# Mutations in a minibinder designed against NADH-quinone oxidoreductase

The target is NADH-quinone oxidoreductase from Candidatus Rokubacteria bacterium, possibly a single domain of it.

Target sequence: MTAADARARIQERFGMNAIADGGLAVTLPRERWQEFGRFAREELGCRYFNWLSAVDWKDQGLEVLCRVENLDAALVLTMRTRLAAGETACPTLTALYRGADWMERECYDMFGVVFEGHPDLRRILLSEDWEGYPLRKDYAVDTPFAPYR

Starting 71-residue binder: GKEELEKLAEEFKEKMEKIFPGEDIEIEIEYPDDKDDDDQLVILSMPGYKFVSTKDTIERYLKIILKIYLN

Computed backbone of the complex, before any changes:
């Protein structure tokens, strides 16, 4: 499957135009995140999970990003979803990709993204009593934490 | 900018190598676009781990980890 074939299939199934970005990139509404992830895995052959992360765009909200690959076709696909301002929920990809488990926990830990349906969503790098989400842009880097909570 | 980020990554690598002597702690910084601003995406890679975010966020991440675990 070529990148051009994948782009055409994305347009046909989702009405979305994938753009060139070191591979293909597509921006999705959050409500279609899992549906697209299943399509990418099962129909585009993107069975390799590379990474999942988040970005804080301040007043424009949080964004969740995921890169998956069809290694046999050398197809690289980046899925992006912008959460609405103040929204922190995103559907989990753990049922599709085991590799999402730890990286979704890191996004929760650092940004406060709540991955709906994650089997064990809890902090992984910071202590449980750490206050706030230090990679949000409104977090003061020198903010004291309460280590005894 | 890019120089501060790479300096932070080198400091992180050096501290990790002191904690885990004999481990090959390879850290790579990639810039997937040509921008040179705070919104530039950066890929921080090490064995078994990738973290992708804006340049400002990656710098903040490294500072936090250095403060908490390697200080």
């Amino acid at each position: 499957m070529t990148a051009a074939d994948a782009r055409a299939r994305i347009q046909e199934r989702f009405g979305m135009n994938a753009i060139a970005d070191g591979g293909l990139a597509v921006t999705l509404p959050r409500e279609r995140w899992q549906e697209f992830g299943r399509f990418a895995r099962e129909e585009l052959g993107c069975r390799y999970f590379n990474w999942l992360s988040a970005v804080d765009w301040k007043d424009q909200g949080l964004e969740v990003l995921c890169r998956v690959e069809n290694l046999d076709a050398a197809l690289v696909l980046t899925m992006r979803t912008r959460l609405a301002a103040g929204e922190t929920a995103c559907p989990t990809l753990t049922a599709l990709y085991r590799g999402a488990d730890w990286m979704e926990r890191e996004c929760y830990d650092m940004f406060g993204v709540v991955f709906e349906g994650h089997p064990d969503l809890r902090r992984i790098l910071l202590s449980e009593d750490w206050e706030g989400y230090p990679l949000r842009k409104d977090y003061a880097v020198d903010t004291p934490f309460a280590p005894y909570r | 900018g890019k120089e501060e980020l790479e300096k932070l990554a080198e400091e992180f690598k050096e501290k990790m190598e002191k904690i885990f002597p004999g481990e090959d702690i390879e850290i790579e910084i990639e810039y997937p676009d040509d921008k040179d601003d705070d919104d530039q995406l950066v890929i921080l890679s090490m064995p078994g781990y990738k973290f992708v975010s804006t340049k400002d966020t990656i710098e903040r991440y490294l500072k936090i980890i250095l403060k908490i675990y390697l200080n």

All structures and binding effects described here are computed predictions, not measurements.

Trial 1. T57→Y changes a residue in the binder's second helix, where threonine rests against target F111 and L135. Following T57→Y, the predicted complex is less stable, and the starting design remains the baseline. The variant cannot be placed reliably on the target, so its contacts are unknown. A plausible explanation is that the space beside these hydrophobic residues accommodates a small side chain but not an aromatic ring.

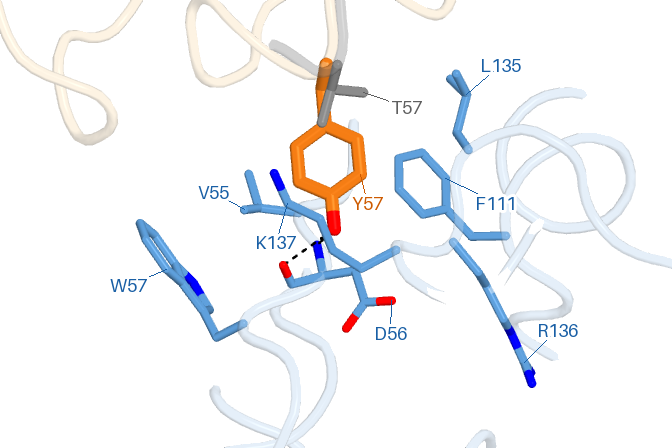
Binder T57→Y near target F111, L135 and K137, with the old side chain in gray, the new one in orange and target residues in blue. The close-ups each come from a single predicted structure, whose polar contacts are dashed; the description keeps to bonds found in a majority of the models.

Trial 2. R60→Y/Y61→W alters adjacent residues of the same helix. Binder R60 lies against target L135 and V141 and hydrogen-bonds to the backbone of target Y139, while binder Y61 hydrogen-bonds to target E106 and contacts target L125 and L135. Built from the baseline, the variant is predicted to be the weaker binder and is set aside. No dependable pose emerges. Losing the arginine's reach or the tyrosine's hydroxyl could be responsible, but the two effects cannot be separated.

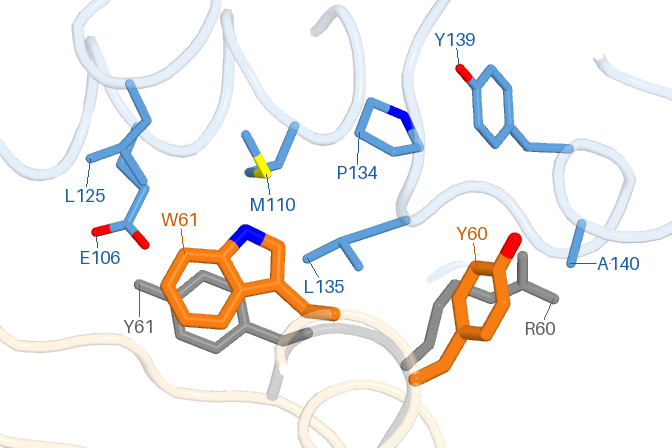
Binder R60→Y/Y61→W with target E106, L125, L135 and Y139.

Trial 3. T57→S removes a methyl group from the binder threonine that touches target F111 and L135. The mutation probably improves binding, according to the prediction, and enters the baseline. Serine hydrogen-bonds to the backbone of target L135. Elsewhere, binder L41 meets target W57, binder F51 meets target S53, and binder T54 gains a hydrogen bond to target K137, although binder R60 loses touch with target V141. Together with trial 1, this suggests a tight site where a smaller side chain can bring its hydroxyl up to the target backbone.

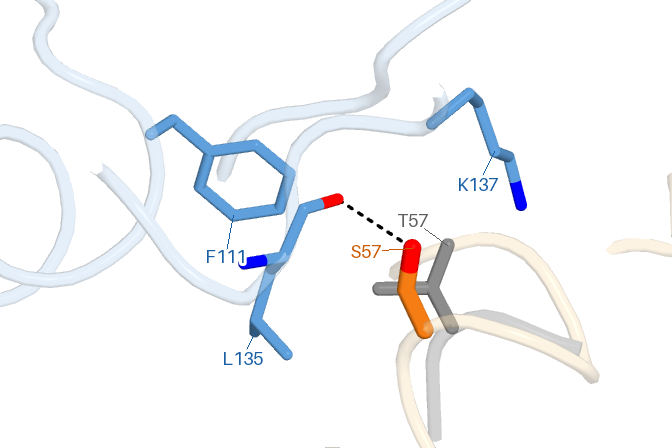
Binder T57→S with target F111, L135 and K137.

Trial 4. Y61→H replaces the helix tyrosine that, in the baseline, hydrogen-bonds to target E106 and leans on both that residue and target L135. Predicted binding is down, and the tyrosine stays. The histidine variant has no well-defined position on the target. Histidine is aromatic and can donate a hydrogen bond, but it is shorter and more polar, so it may be unable to reach the glutamate while also covering the leucine.

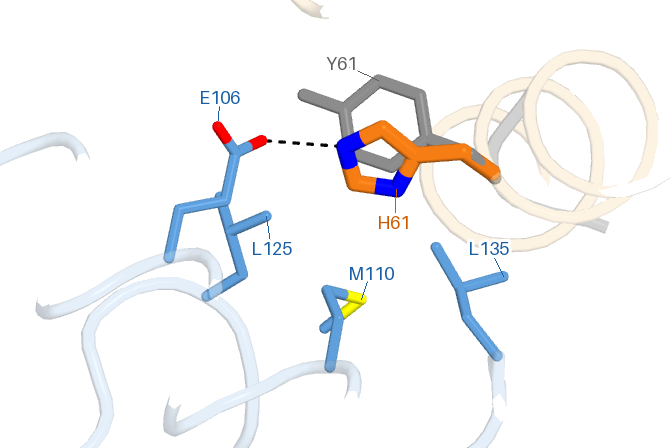
Binder Y61→H with target E106, M110, L125 and L135.

Trial 5. D38→E/V52→T/K67→V spans three parts of the binder. D38, in a loop, grazes target K137. V52, in the third strand, sits against target W51 and makes a backbone hydrogen bond with target S53, and K67, in the second helix, contacts target F145. Predicted binding moves sharply downward, and the mutations are discarded. The arrangement of the complex is uncertain. Threonine is shaped like valine but would put a hydroxyl against the tryptophan, a possible cost that cannot be distinguished from those of the other mutations.

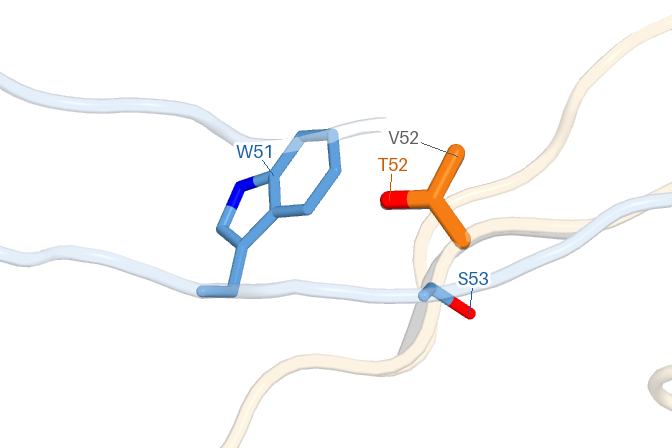
Binder V52→T with target W51 and S53.

Trial 6. Y69→H lies near the end of the second helix, where the binder tyrosine touches target L125 and hydrogen-bonds to its backbone. The variant's predicted binding roughly parallels that of the baseline, which is retained. Histidine keeps the hydrogen bond but gives up the close packing. This position seems to need a hydrogen-bonding group more than a large ring, and so accepts the substitution that position 61 does not.

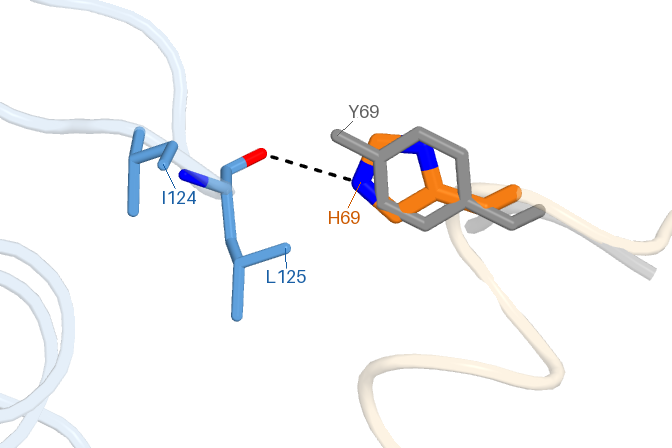
Binder Y69→H with target I124 and L125.

Trial 7. D38→E/Y61→D/K67→E places acidic residues at three binder positions. Beforehand, D38 brushes target K137, Y61 engages target E106 and L135, and K67 rests on target F145. Following these mutations, the modelled complex is less stable, and the baseline stands. The binder shifts on the target: E38 has no persistent partner, E67 only skims target F145, and D61 touches target L135 without bonding to target E106. Binder L41 and V52 gain contacts with target V55 and S53, and binder S57 bonds to target K137. However, binder F51 leaves target S53, and the hydrogen bonds from binder V52 and S53 to the target backbone disappear. Repulsion between the new aspartate and target E106 may contribute, although no mutation is isolated here.

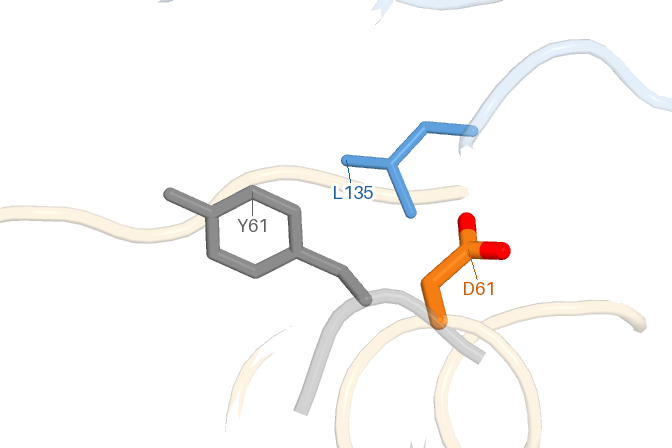
Binder Y61→D with target L135, the old binder laid onto the new pose.

Trial 8. K50→H/S53→N/Y61→T changes two third-strand residues and the helix tyrosine. Binder K50 lies along target W51, binder S53 hydrogen-bonds to the backbone of target A54, and binder Y61 contacts target E106 and L135. Compared with the baseline, the variant is predicted to be a much weaker binder and is dropped. It yields no trustworthy pose. Threonine is probably too short to stand in for Y61, and disturbing the strand at the same time may add to the loss.

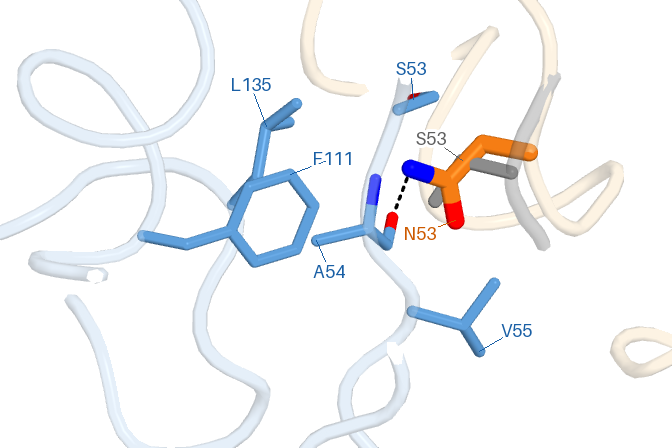
Binder S53→N with target S53, A54, V55 and F111.

Trial 9. Y49→G/T54→E/Y61→K replaces both binder tyrosines that hydrogen-bond to target E106. Y49, in the third strand, also lies against target W102, and Y61 against target L135. The loop residue T54 touches target W57 and hydrogen-bonds to target K137. The combination is expected to impair binding severely and is not kept. Its contacts cannot be established. Lysine at 61 and glutamate at 54 offer charges complementary to target E106 and K137, but any such attraction apparently fails to make up for the combined changes, which remove both aromatic rings.

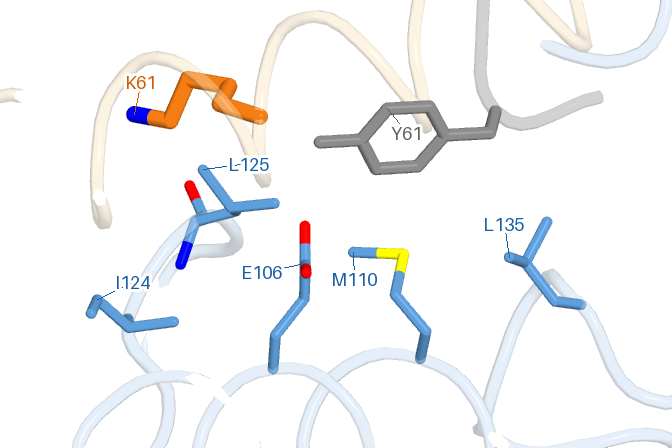
Binder Y61→K with target E106, L125 and L135, the variant laid onto the earlier design's pose.

Trial 10. E28→K/D33→E alters the binder's first strand and the loop after it, at residues with no lasting target contact. Predicted binding is up, and both mutations join T57→S in the baseline. Neither new side chain engages the target steadily, so the contacts do not explain the gain. The charge reversal at 28 makes the binder less negative, which might act indirectly, but neither mutation can be credited alone.

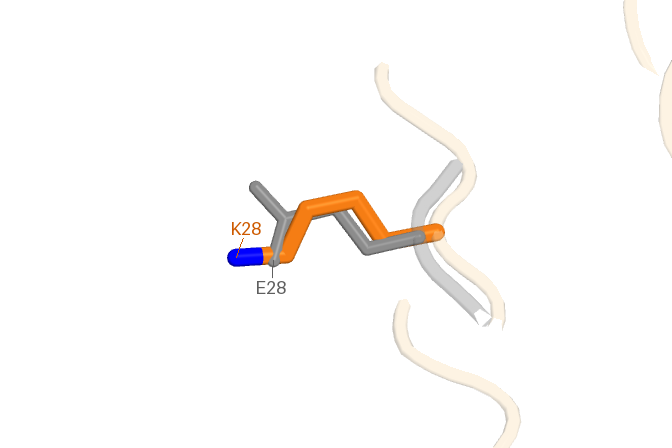
Binder E28→K, with no target residue close enough to be drawn.

Trial 11. G48→D adds a charged side chain to the binder loop just before the third strand, where glycine makes no steady contact with the target. The direction of predicted binding is steeply downward, and the baseline is unchanged. Aspartate also finds no stable partner, leaving the loss unexplained by contacts. Glycine allows backbone angles that other residues disfavor, so in this sequence context the mutation may alter how the loop presents the strand.

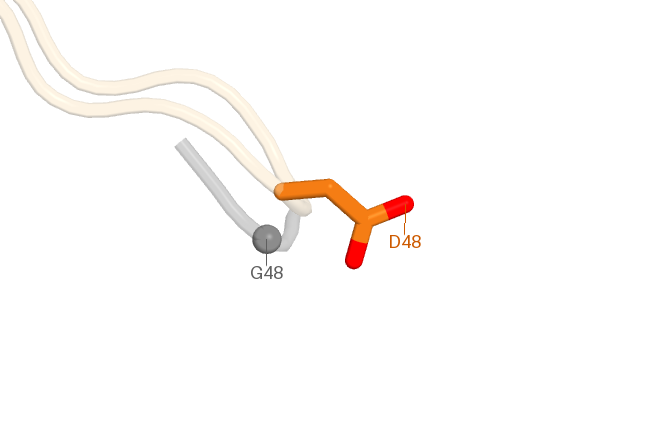
Binder G48→D, with no target residue close enough to be drawn.

Trial 12. V52→E/I68→A replaces two hydrophobic binder residues. V52 covers target W51 and pairs through its backbone with target S53, while I68, in the second helix, rests against target W130. The variant's predicted binding falls far short of the baseline's, and it is rejected. No reliable placement is found. One tryptophan would face a charge and the other a much smaller side chain, so lost hydrophobic packing is a reasonable explanation, though its division between the sites is unknown.

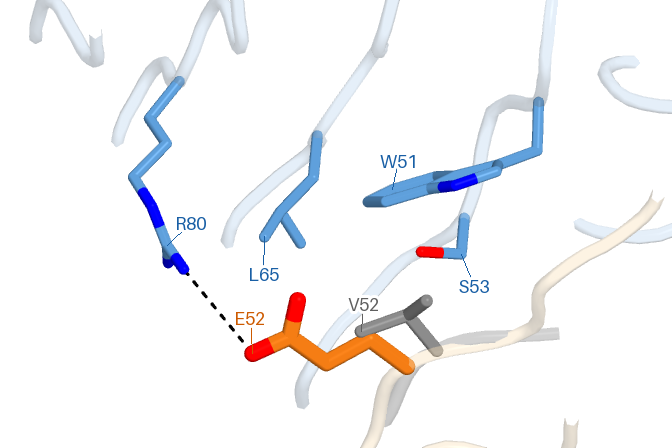
Binder V52→E with target W51, S53, L65 and R80.

Trial 13. D39→W/L41→D/K50→Y affects a binder loop and the second and third strands. D39 lightly touches target W57 and K58, L41 lies against target W57, and K50 against target W51. Following these mutations, the computed complex is far less stable, and none is carried forward. The binding geometry is unresolved. Exchanging leucine for a charged residue beside a tryptophan is a likely liability, although the two new aromatic side chains could also fit poorly.

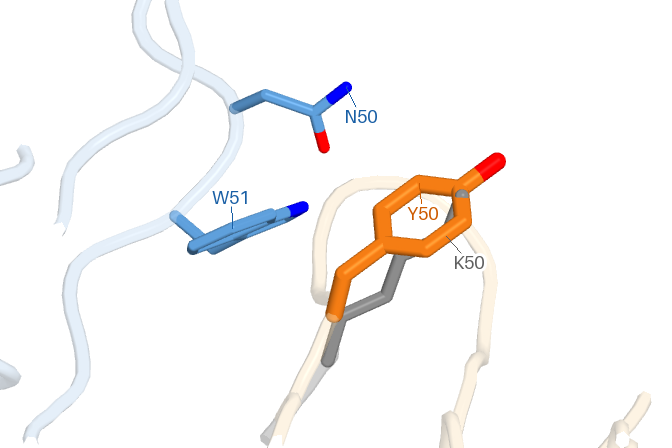
Binder K50→Y with target N50 and W51.

Trial 14. Q40→S shortens a binder loop residue that has no consistent contact with the target. The variant is predicted to bind about as well as the baseline, which keeps its glutamine. Serine likewise stays clear of the target, as fits an exchange of polar residues outside the contact surface.

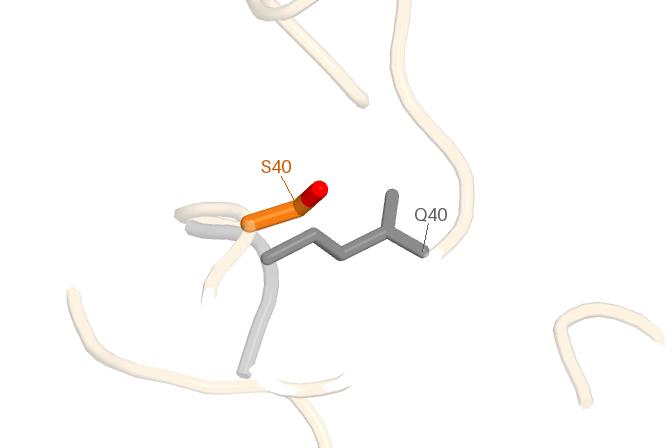
Binder Q40→S, with no target residue close enough to be drawn.

Trial 15. L41→N changes the second-strand binder leucine that sits against target W57. The mutation is predicted to impair binding greatly, and leucine is retained. The variant has no dependable pose. Asparagine is close to leucine in size but polar, which suggests that this position needs hydrophobic character, whether for the interface or for the binder's own fold. The aspartate in trial 13 fits the same reading.

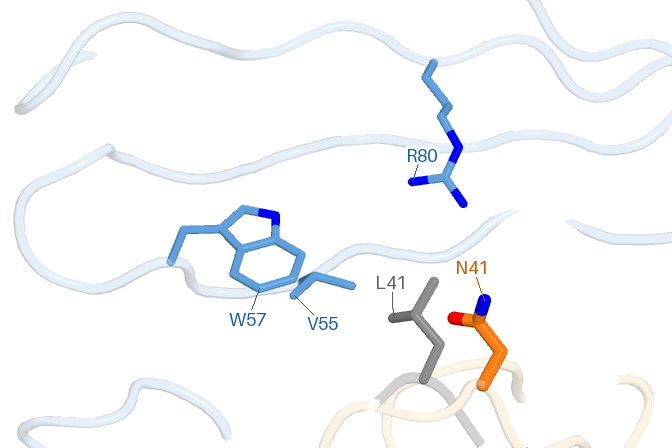
Binder L41→N with target V55, W57 and R80.

Trial 16. G48→D/S53→V/K67→P changes a loop, the third strand and the second helix. In the current baseline, binder S53 hydrogen-bonds to the backbone of target A54, while binder G48 and K67 have no regular target partners. Predicted binding is up by a large margin, and all three mutations are kept. None of the new side chains touches the target steadily, but the binder shifts position. Binder E30 gains a salt bridge with target R67, binder D39 settles against target W57, and binder K50 hydrogen-bonds to target N50. Binder L41 leaves target W57, and binder F51 leaves target S53 and F111. Valine favors strands and proline can bend or end a helix, so the gain may come from a change in the binder's shape, with no single mutation shown to cause it. Since G48→D alone is strongly unfavorable in trial 11, its effect or its cost appears to depend on the accompanying mutations.

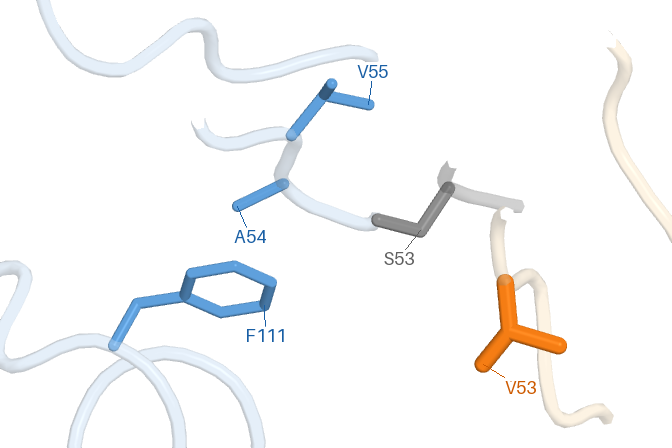
Binder S53→V with target A54, V55 and F111.

The best design overall is that of trial 16, carrying E28→K/D33→E/G48→D/S53→V/T57→S/K67→P. It is predicted to bind far better than the starting design, and its interface is modelled with confidence.

Final binder sequence: GKEELEKLAEEFKEKMEKIFPGEDIEIKIEYPEDKDDDDQLVILSMPDYKFVVTKDSIERYLKIILPIYLN

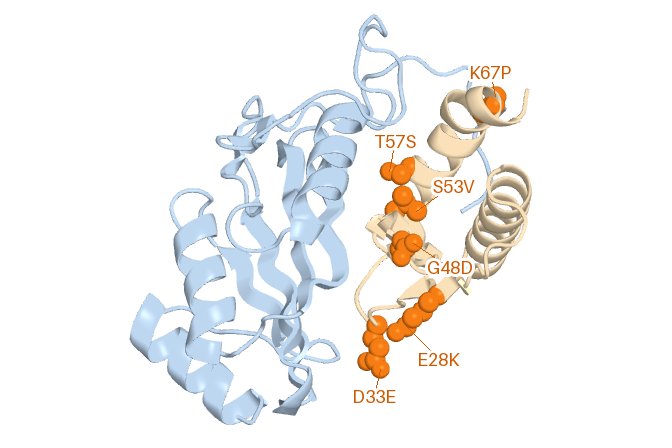
The whole final complex, with the target in pale blue, the binder in pale orange and side chains that differ from the start as orange spheres.

The predictions favor a binder that lays a strand along the target's strand at W51 and S53 and a helix across its loop around L135. On the binder strand, V52 supplies backbone pairing and hydrophobic cover for target W51, which binder L41 also contacts in the final design. Binder Y49 lies against target W102 and M103 and shares target E106 as a hydrogen-bond partner with binder Y61. The preferences for leucine at 41 and tyrosine at 61 are supported by single mutations, whereas those at 49 and 52 rest on contacts and combined mutations.

Along the binder helix, the predictions favor a small serine at 57 beside target L135, and tyrosine or histidine at 69 to bond with the backbone of target L125. The final model also has binder R60 bonding to the target backbone at P134, R136, K137 and Y139, and binder I64, I65 and I68 covering a hydrophobic surface that includes target M110, W130 and P134. Salt bridges join binder E30 to target R67 and binder D56 to target K137. Binder K35 sits near the like charge of target R80, a possible weakness that remains untested.

The predictions argue against a bulky ring at binder position 57, polar replacements for L41, the replacements tried for Y61, and G48→D on its own. They also discourage, less directly, weakening the hydrophobic cover that binder V52 and I68 give the target's tryptophans.